# Editing an antibody Fv against a Bacteroidota DUF721 domain-containing protein

Target sequence: MAKRNNLIKLGDAIDQLFKQEKLDVKISQFTVKNGWKDIVGEVIAKSTTEIFFNDKTIFVALNSAALKHELSFRKEEIVTSVNKFCGYKLIEHIVIK

Starting Fv, VH and VL: VH: QVQLQESGPGLVKPSETLSLTCTVSGFSVSKASWHWVRQAPGKGLEWLGVIYASGKTNYNTPFTSRLTISVDTSKNQFSLKLSSVTAADTAVYYCARDHMGKLDHWGQGTLVTVSS VL: EIVLTQSPDFQSVTPKEKVTITCRASQSVGVFLHWYQQKPDQSPKLLIKHADTLESGIPSRFSGSGSGTDFTLTINSLEAEDAATYYCQQSGALPYTFGQGTKLEIK

The predicted pose of the binder on its target:
């Protein structure tokens, strides 16, 4: 009884940690979307038509072929800048569509 | 270690074409983006243009009709040609490597004087 | 084109003093703002990348701050070797642009 109750309490604590981590990630993703201009500047932000996340990848859609080409050489810069904006490693990769 | 070295004539006559070459050592010219920047005597820095690893180029607006940037992968070099020069084109010309949006390696610069 | 305006154009400074140079962009460049030092007859040298990140090998007395349109380069205890012209440069849009430069001299 006591041993089983301790296992249930540990399971509940682990579940609450996962819930909090998922919420923190969603808040960080929302913060990146709302702060996109503050990360990449007005020119890139105005050309950005969509931002979405899947796992540790950010997907950024641009309406300028010239910007897509330029930013394809600057992927690491953008990943580093997003993670710095969040204060932790939110993403590992970027896909420019 | 990456090194860049500009070379070309130091004196060019008005209306002729200024031609410079940047020789890259310690890094493949085909694996980065490369820039030309100039500085008129006593003045600030002026960005001229870039050539990407794809071979595509982008030029600063005042130079779009006169400037050509190209790459020679067999020599590990990239080059600048600026046509129809005037005295206003007198400057020190720098080649530079772009890494993550910043110019982290520069050549020593070469002075080009446009004079009769 | 994004215009970068530095302030001051020129400053004569006593060694060991704190020096502040500002750069204002005509529109937001996010964090894509870099600082260079240029000594007489030398190529520019990258000091600060992405507004606030020190380039490898640069002394810790140099620091950068800001984002968007307003940026600051700080030298916390000026050394004689810091006499140079300082430039900001943005990579938030093509063409890349530079500030007009700030010349520091030692009193």
């Amino acid at each position: 009884m006591a041993k089983r109750n301790n296992l249930i309490k540990l399971g509940d604590a682990i579940d609450q940690l996962f819930k909090q981590e998922k919420l923190d990630v969603k808040i960080s993703q929302f913060t990146v979307k709302n702060g996109w201009k503050d990360i990449v500047g007005e020119v890139i932000a105005k050309s950005t038509t969509e931002i979405f996340f899947n796992d540790k990848t950010i997907f950024v859609a641009l309406n300028s072929a010239a910007l897509k080409h330029e930013l394809s050489f600057r992927k690491e810069e953008i990943v580093t800048s997003v993670n710095k904006f969040c204060g932790y490693k939110l993403i590992e990769h970027i896909v420019i569509k | 270690q990456v090194q860049l070295q500009e070379s070309g004539p130091g004196l060019v006559k008005p209306s002729e074409t200024l031609s410079l070459t940047c020789t890259v050592s310690g890094f493949s010219v085909s694996k980065a983006s490369w820039h030309w920047v100039r500085q008129a005597p006593g003045k600030g820095l002026e960005w001229l243009g870039v050539i990407y690893a794809s071979g595509k180029t982008n030029y600063n607006t005042p130079f779009t009709s006169r400037l050509t940037i190209s790459v020679d992968t067999s020599k590990n070099q990239f080059s600048l040609k600026l046509s129809s020069v005037t005295a206003a084109d007198t400057a020190v010309y720098y080649c530079a490597r772009d890494h993550m949006g910043k110019l982290d390696h520069w050549g020593q610069g070469t002075l080009v004087t446009v004079s009769s | 084109e994004i215009v970068l305006t530095q302030s001051p154009d020129f400053q004569s400074v006593t060694p060991k003093e704190k020096v502040t140079i500002t750069c204002r962009a005509s529109q937001s460049v996010g964090v894509f703002l870099h600082w260079y030092q240029q000594k007489p007859d030398q190529s520019p040298k990258l000091l600060i990348k992405h507004a606030d990140t020190l380039e490898s090998g640069i002394p810790s007395r140099f620091s950068g701050s800001g984002s968007g349109t307003d940026f600051t380069l700080t030298i916390n205890s000026l050394e004689a070797e810091d006499a140079a012209t300082y430039y900001c440069q943005q990579s938030g849009a093509l063409p890349y642009t530079f500030g007009q430069g700030t010349k520091l001299e030692i009193k």

The site on this DUF721 domain-containing protein is mostly helical and lies along two stretches, Lys37 to Ile44 and Ala66 to Lys84. VL touches both, while VH meets the second. Numbering is sequential along each chain. Every structure and binding outcome here is computed, and none is measured.

## Trial 1: tyrosine in place of VL Gly30

VL Gly30, in CDR-H1's light-chain counterpart CDR-L1, grazes the target from Lys37 to Gly41. The tyrosine variant is predicted to engage the target far less tightly than the start, which remains the working design. No reliable pose emerges, but a ring plausibly needs more room than this close approach allows.

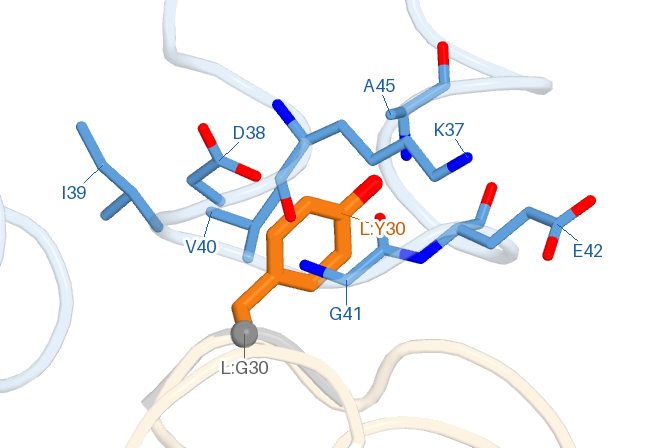
Tyrosine (orange) in place of VL Gly30 (gray), overlaid on the earlier pose beside target Lys37 to Glu42 and Ala45 (blue). The close-ups each come from a single predicted structure, whose polar contacts are dashed; the description keeps to bonds found in a majority of the models.

## Trial 2: serine in place of VL Asp52

VL Asp52, in CDR-L2, forms a salt bridge with target Lys84. The computed result is a large loss of binding, so aspartate stays. The variant's placement is uncertain. The likely cost is the charge pair, which neutral serine cannot supply.

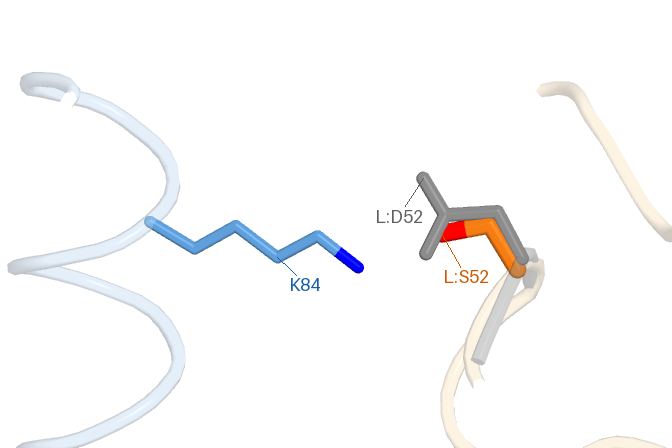
Serine in place of VL Asp52, overlaid on the earlier pose near target Lys84.

## Trial 3: phenylalanine in place of VH Tyr52

VH Tyr52, in CDR-H2, rests against target His69, Glu70 and Phe73. Introducing phenylalanine sharply decreases predicted affinity, and the edit is dropped. There is no dependable pose to inspect, but only the hydroxyl is removed, which suggests that it has a polar role.

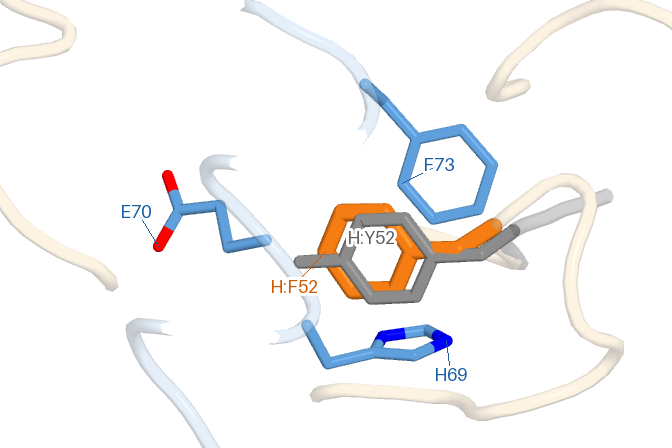
Phenylalanine in place of VH Tyr52, overlaid on the earlier pose with target His69, Glu70 and Phe73.

## Trial 4: threonine in place of VL Gly30

VL Gly30 skims target Lys37 to Gly41 without a side chain. The threonine variant is predicted to be strongly affinity-lowering, so glycine stays. Its contacts cannot be assigned, though even a modest branched side chain may crowd the target or strain the loop.

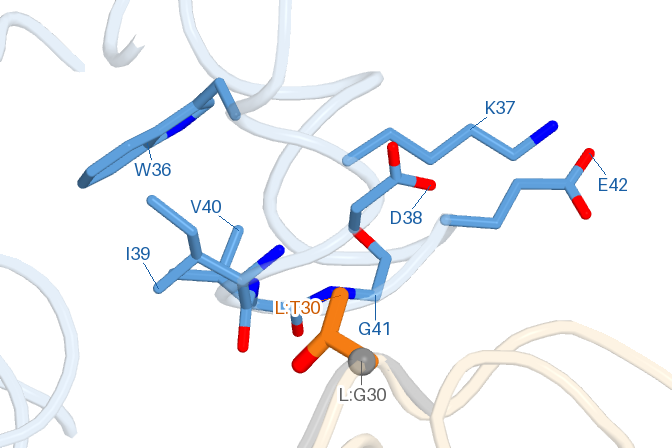
Threonine in place of VL Gly30, overlaid on the earlier pose along target Trp36 to Glu42.

## Trial 5: tyrosine in place of VL His50

VL His50, in CDR-L2, lies against target Glu77 and hydrogen-bonds to it. With tyrosine, the modelled binder holds the target far less tightly than the working design does, and histidine is kept. No convincing complex results. Tyrosine's longer reach may misplace its donor group relative to the carboxylate.

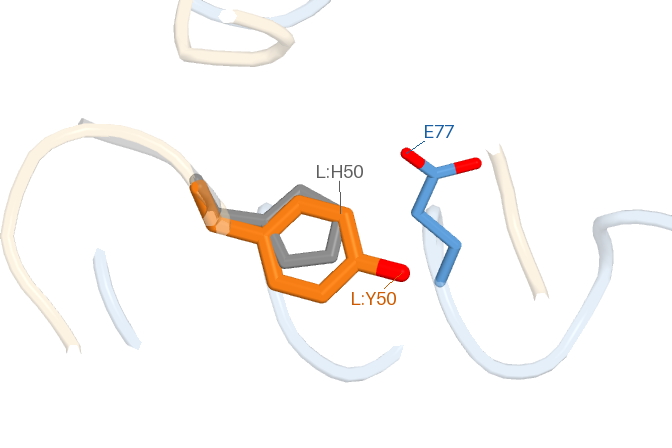
Tyrosine in place of VL His50, overlaid on the earlier pose at target Glu77.

## Trial 6: proline in place of VL Val31

VL Val31, in CDR-L1, shares a backbone-to-backbone hydrogen bond with target Ile39. Predicted binding shows a large loss, so valine stays. The pose is unresolved, but proline lacks an amide hydrogen and restricts the backbone, either of which could disrupt this pairing.

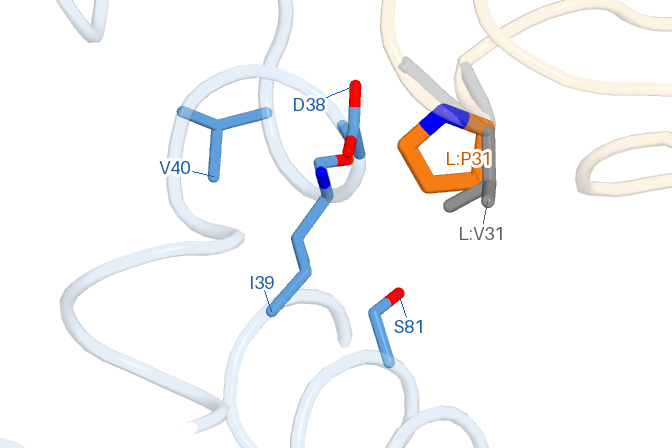
Proline in place of VL Val31, overlaid on the earlier pose with target Asp38, Ile39, Val40 and Ser81.

## Trial 7: aspartate in place of VL Gly30

The target stretch that VL Gly30 brushes includes both Lys37 and Asp38. Introducing aspartate greatly decreases computed affinity, and the edit is set aside. No pose can be trusted. Repulsion from target Asp38 is possible, but the similar losses with tyrosine and threonine point toward a need for glycine's small size or backbone freedom.

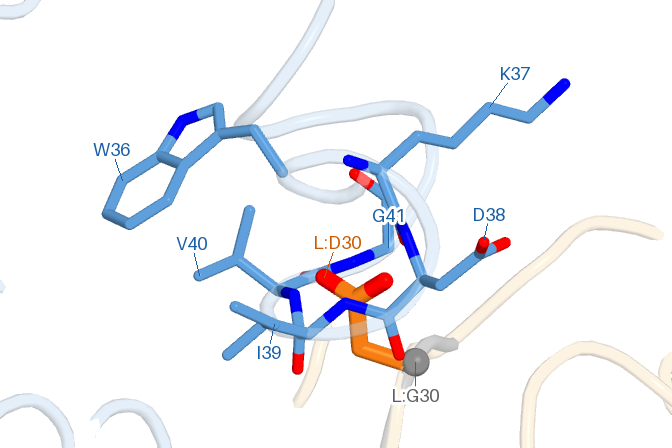
Aspartate in place of VL Gly30, overlaid on the earlier pose along target Trp36 to Gly41.

## Trial 8: glycine in place of VH Ser54

VH Ser54, in CDR-H2, hydrogen-bonds to target His69. The glycine variant is modelled as strongly affinity-lowering and is not kept. It has no well-defined pose. Removing the hydroxyl presumably costs the bond and may also loosen the loop.

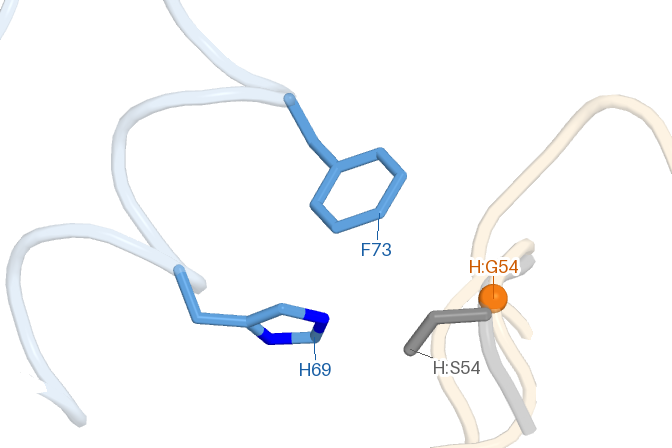
Glycine in place of VH Ser54, overlaid on the earlier pose near target His69 and Phe73.

## Trial 9: leucine in place of VL Val29

VL Val29, in CDR-L1, makes light contact with target Val40 and Gly41. The binder bearing leucine is predicted to engage the target more tightly and becomes the working design. Leucine keeps those glancing contacts and also reaches target Ile39. So small a difference hardly explains the gain, which may instead come from how leucine supports the loop.

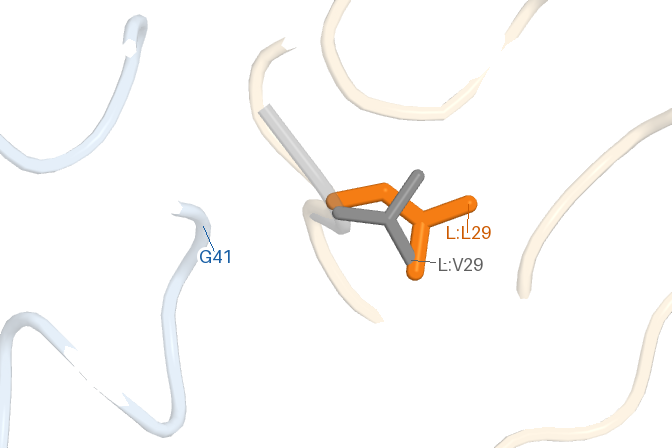
Leucine in place of VL Val29, near target Gly41.

## Trial 10: valine in place of VH Ser54

In the new working design, VH Ser54 still hydrogen-bonds to target His69. The predicted result for valine is a large loss of binding, so serine stays. Its pose is uncertain, but valine, like glycine, has no side-chain group to offer the histidine as a hydrogen-bond partner.

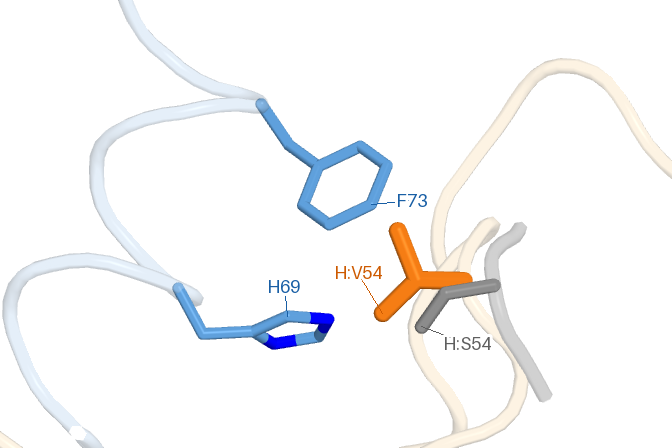
Valine in place of VH Ser54, overlaid on the earlier pose near target His69 and Phe73.

## Trial 11: arginine in place of VL Tyr96

VL Tyr96, in CDR-L3, hydrogen-bonds to target Glu70. Introducing arginine increases predicted affinity, and the edit joins VL Leu29 in the working design. Arginine forms a salt bridge with Glu70, which apparently outweighs the cost of sitting near the target's positively charged Arg74.

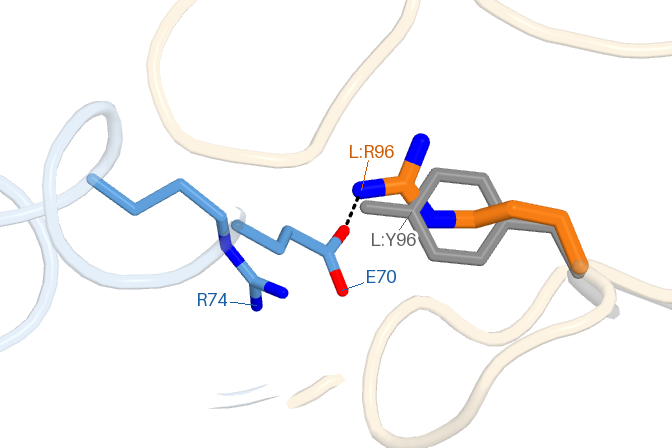
Arginine in place of VL Tyr96, with target Glu70 and Arg74.

## Trial 12: isoleucine in place of VH Ala53

VH Ala53, in CDR-H2, sits against target Phe73. The isoleucine variant is computed to be strongly affinity-lowering, so alanine stays. Isoleucine still meets Phe73, but neighbouring VH Ser54 loses its own contact with that ring. The added bulk probably keeps the loop from seating closely.

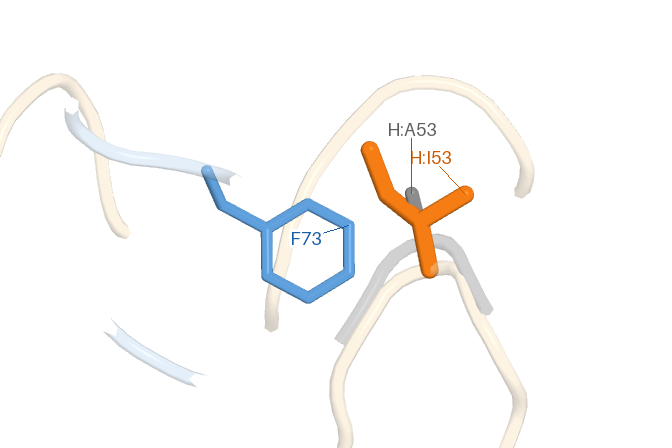
Isoleucine in place of VH Ala53, beside target Phe73.

## Trial 13: aspartate in place of VH Ser54

VH Ser54 hydrogen-bonds to target His69 and leans on Phe73. The binder bearing aspartate is expected to engage the target more tightly than the working design does, and the edit is carried forward.

Aspartate preserves both contacts, and hydrogen bonds appear elsewhere: VH Tyr52 to target Glu70, and backbone-mediated bonds from VH Gly101 to target Glu77 and from VL Ser28 to target Glu42. Taken with glycine and valine, this suggests that the position needs a polar partner for His69, and that aspartate also helps the wider interface settle.

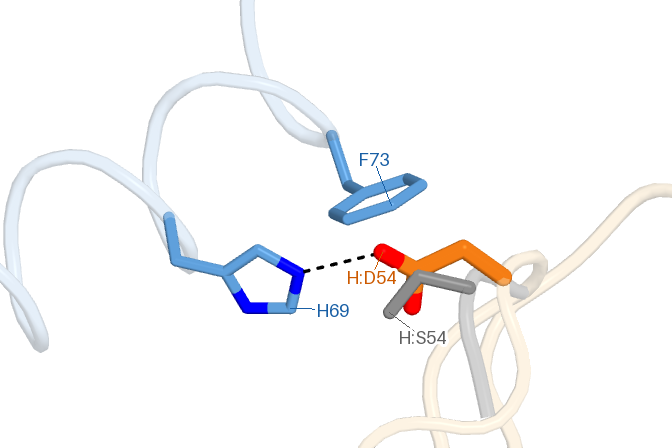
Aspartate in place of VH Ser54, with target His69 and Phe73.

## Trial 14: tyrosine in place of VH Asn58

VH Asn58, in CDR-H2, has no persistent contact with the target. Computed binding is roughly at parity with the working design, which keeps asparagine. Tyrosine only grazes target Ala66, probably too little to matter.

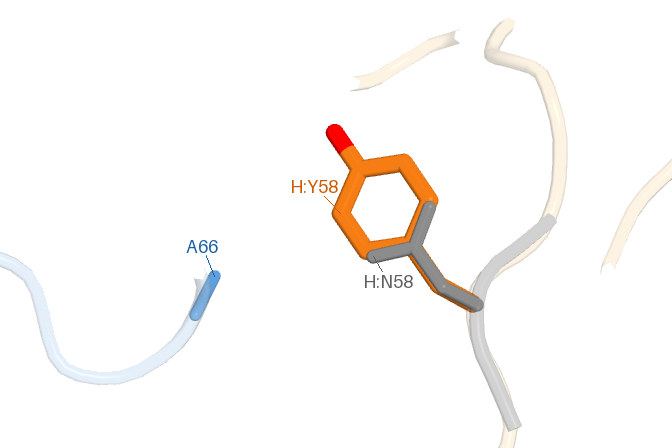
Tyrosine in place of VH Asn58, near target Ala66.

## Trial 15: proline in place of VH Gly101

VH Gly101, in CDR-H3, makes a backbone hydrogen bond to target Glu77. Introducing proline decreases predicted affinity, so glycine stays. Proline makes no lasting target contact, consistent with its missing amide hydrogen. VH Asp54 gains packing against target His69, but this seems not to compensate.

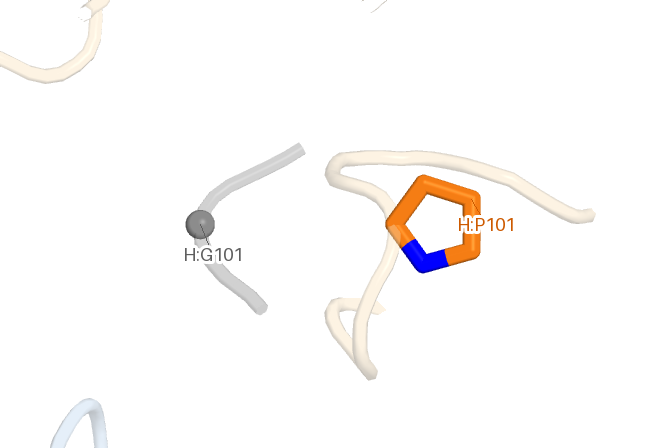
Proline in place of VH Gly101, with the earlier binder overlaid on the new pose.

## Trial 16: asparagine in place of VH Tyr52

VH Tyr52 now hydrogen-bonds to target Glu70 while lying against His69, Glu70 and Phe73. The asparagine variant is predicted to be strongly affinity-lowering, and tyrosine is retained. No credible pose is available. Asparagine offers polarity without the ring and phenylalanine the ring without the hydroxyl, so the position likely needs both.

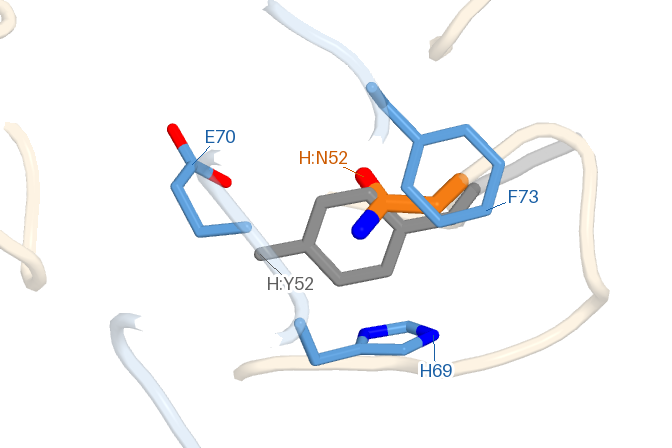
Asparagine in place of VH Tyr52, overlaid on the earlier pose with target His69, Glu70 and Phe73.

## The design with VL Leu29, VL Arg96 and VH Asp54

The best design carries leucine in place of VL Val29, arginine in place of VL Tyr96 and aspartate in place of VH Ser54. It is predicted to bind far better than the start, and its interface is modelled with confidence.

Final Fv: VH: QVQLQESGPGLVKPSETLSLTCTVSGFSVSKASWHWVRQAPGKGLEWLGVIYADGKTNYNTPFTSRLTISVDTSKNQFSLKLSSVTAADTAVYYCARDHMGKLDHWGQGTLVTVSS VL: EIVLTQSPDFQSVTPKEKVTITCRASQSLGVFLHWYQQKPDQSPKLLIKHADTLESGIPSRFSGSGSGTDFTLTINSLEAEDAATYYCQQSGALPRTFGQGTKLEIK

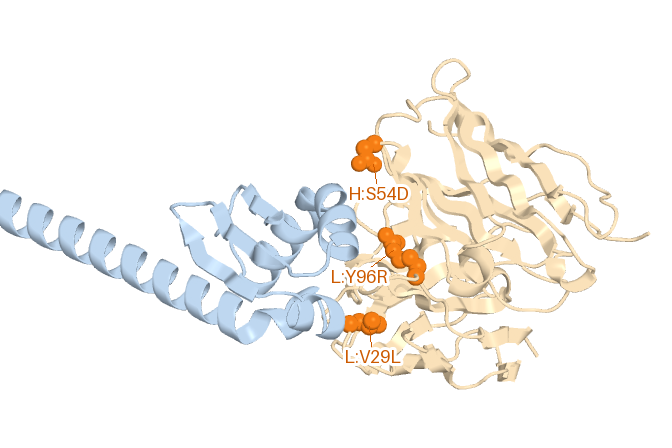
The whole final complex, with the target pale blue, the binder pale orange and the side chains that differ from the start as orange spheres.

## What this target wants from a binder

Around target His69, Glu70 and Phe73, the predictions favor a closely fitted CDR-H2: tyrosine at VH 52, a small alanine at VH 53 and a short hydrogen-bonding side chain at VH 54, with aspartate ahead of serine. They also favor matched partners for the target's charges: VL Arg96 for Glu70, VL His50 for Glu77 and VL Asp52 for Lys84.

Along target Lys37 to Glu42, the favored CDR-L1 has leucine at VL 29 and glycine at VL 30, with VL Ser28 and Val31 pairing backbone to backbone with the target. VL Phe32, VL Leu94 and VH Met100 add nonpolar packing in the model, though no trial tests them.

The predictions argue against adding a side chain at VL 30, adding bulk at VH 53, enlarging VL His50 to tyrosine, or stripping the polar groups from VH 52 and VH 54 or the charge from VL 52. They also disfavor proline at VL 31 and VH 101, where the backbone itself bonds to the target.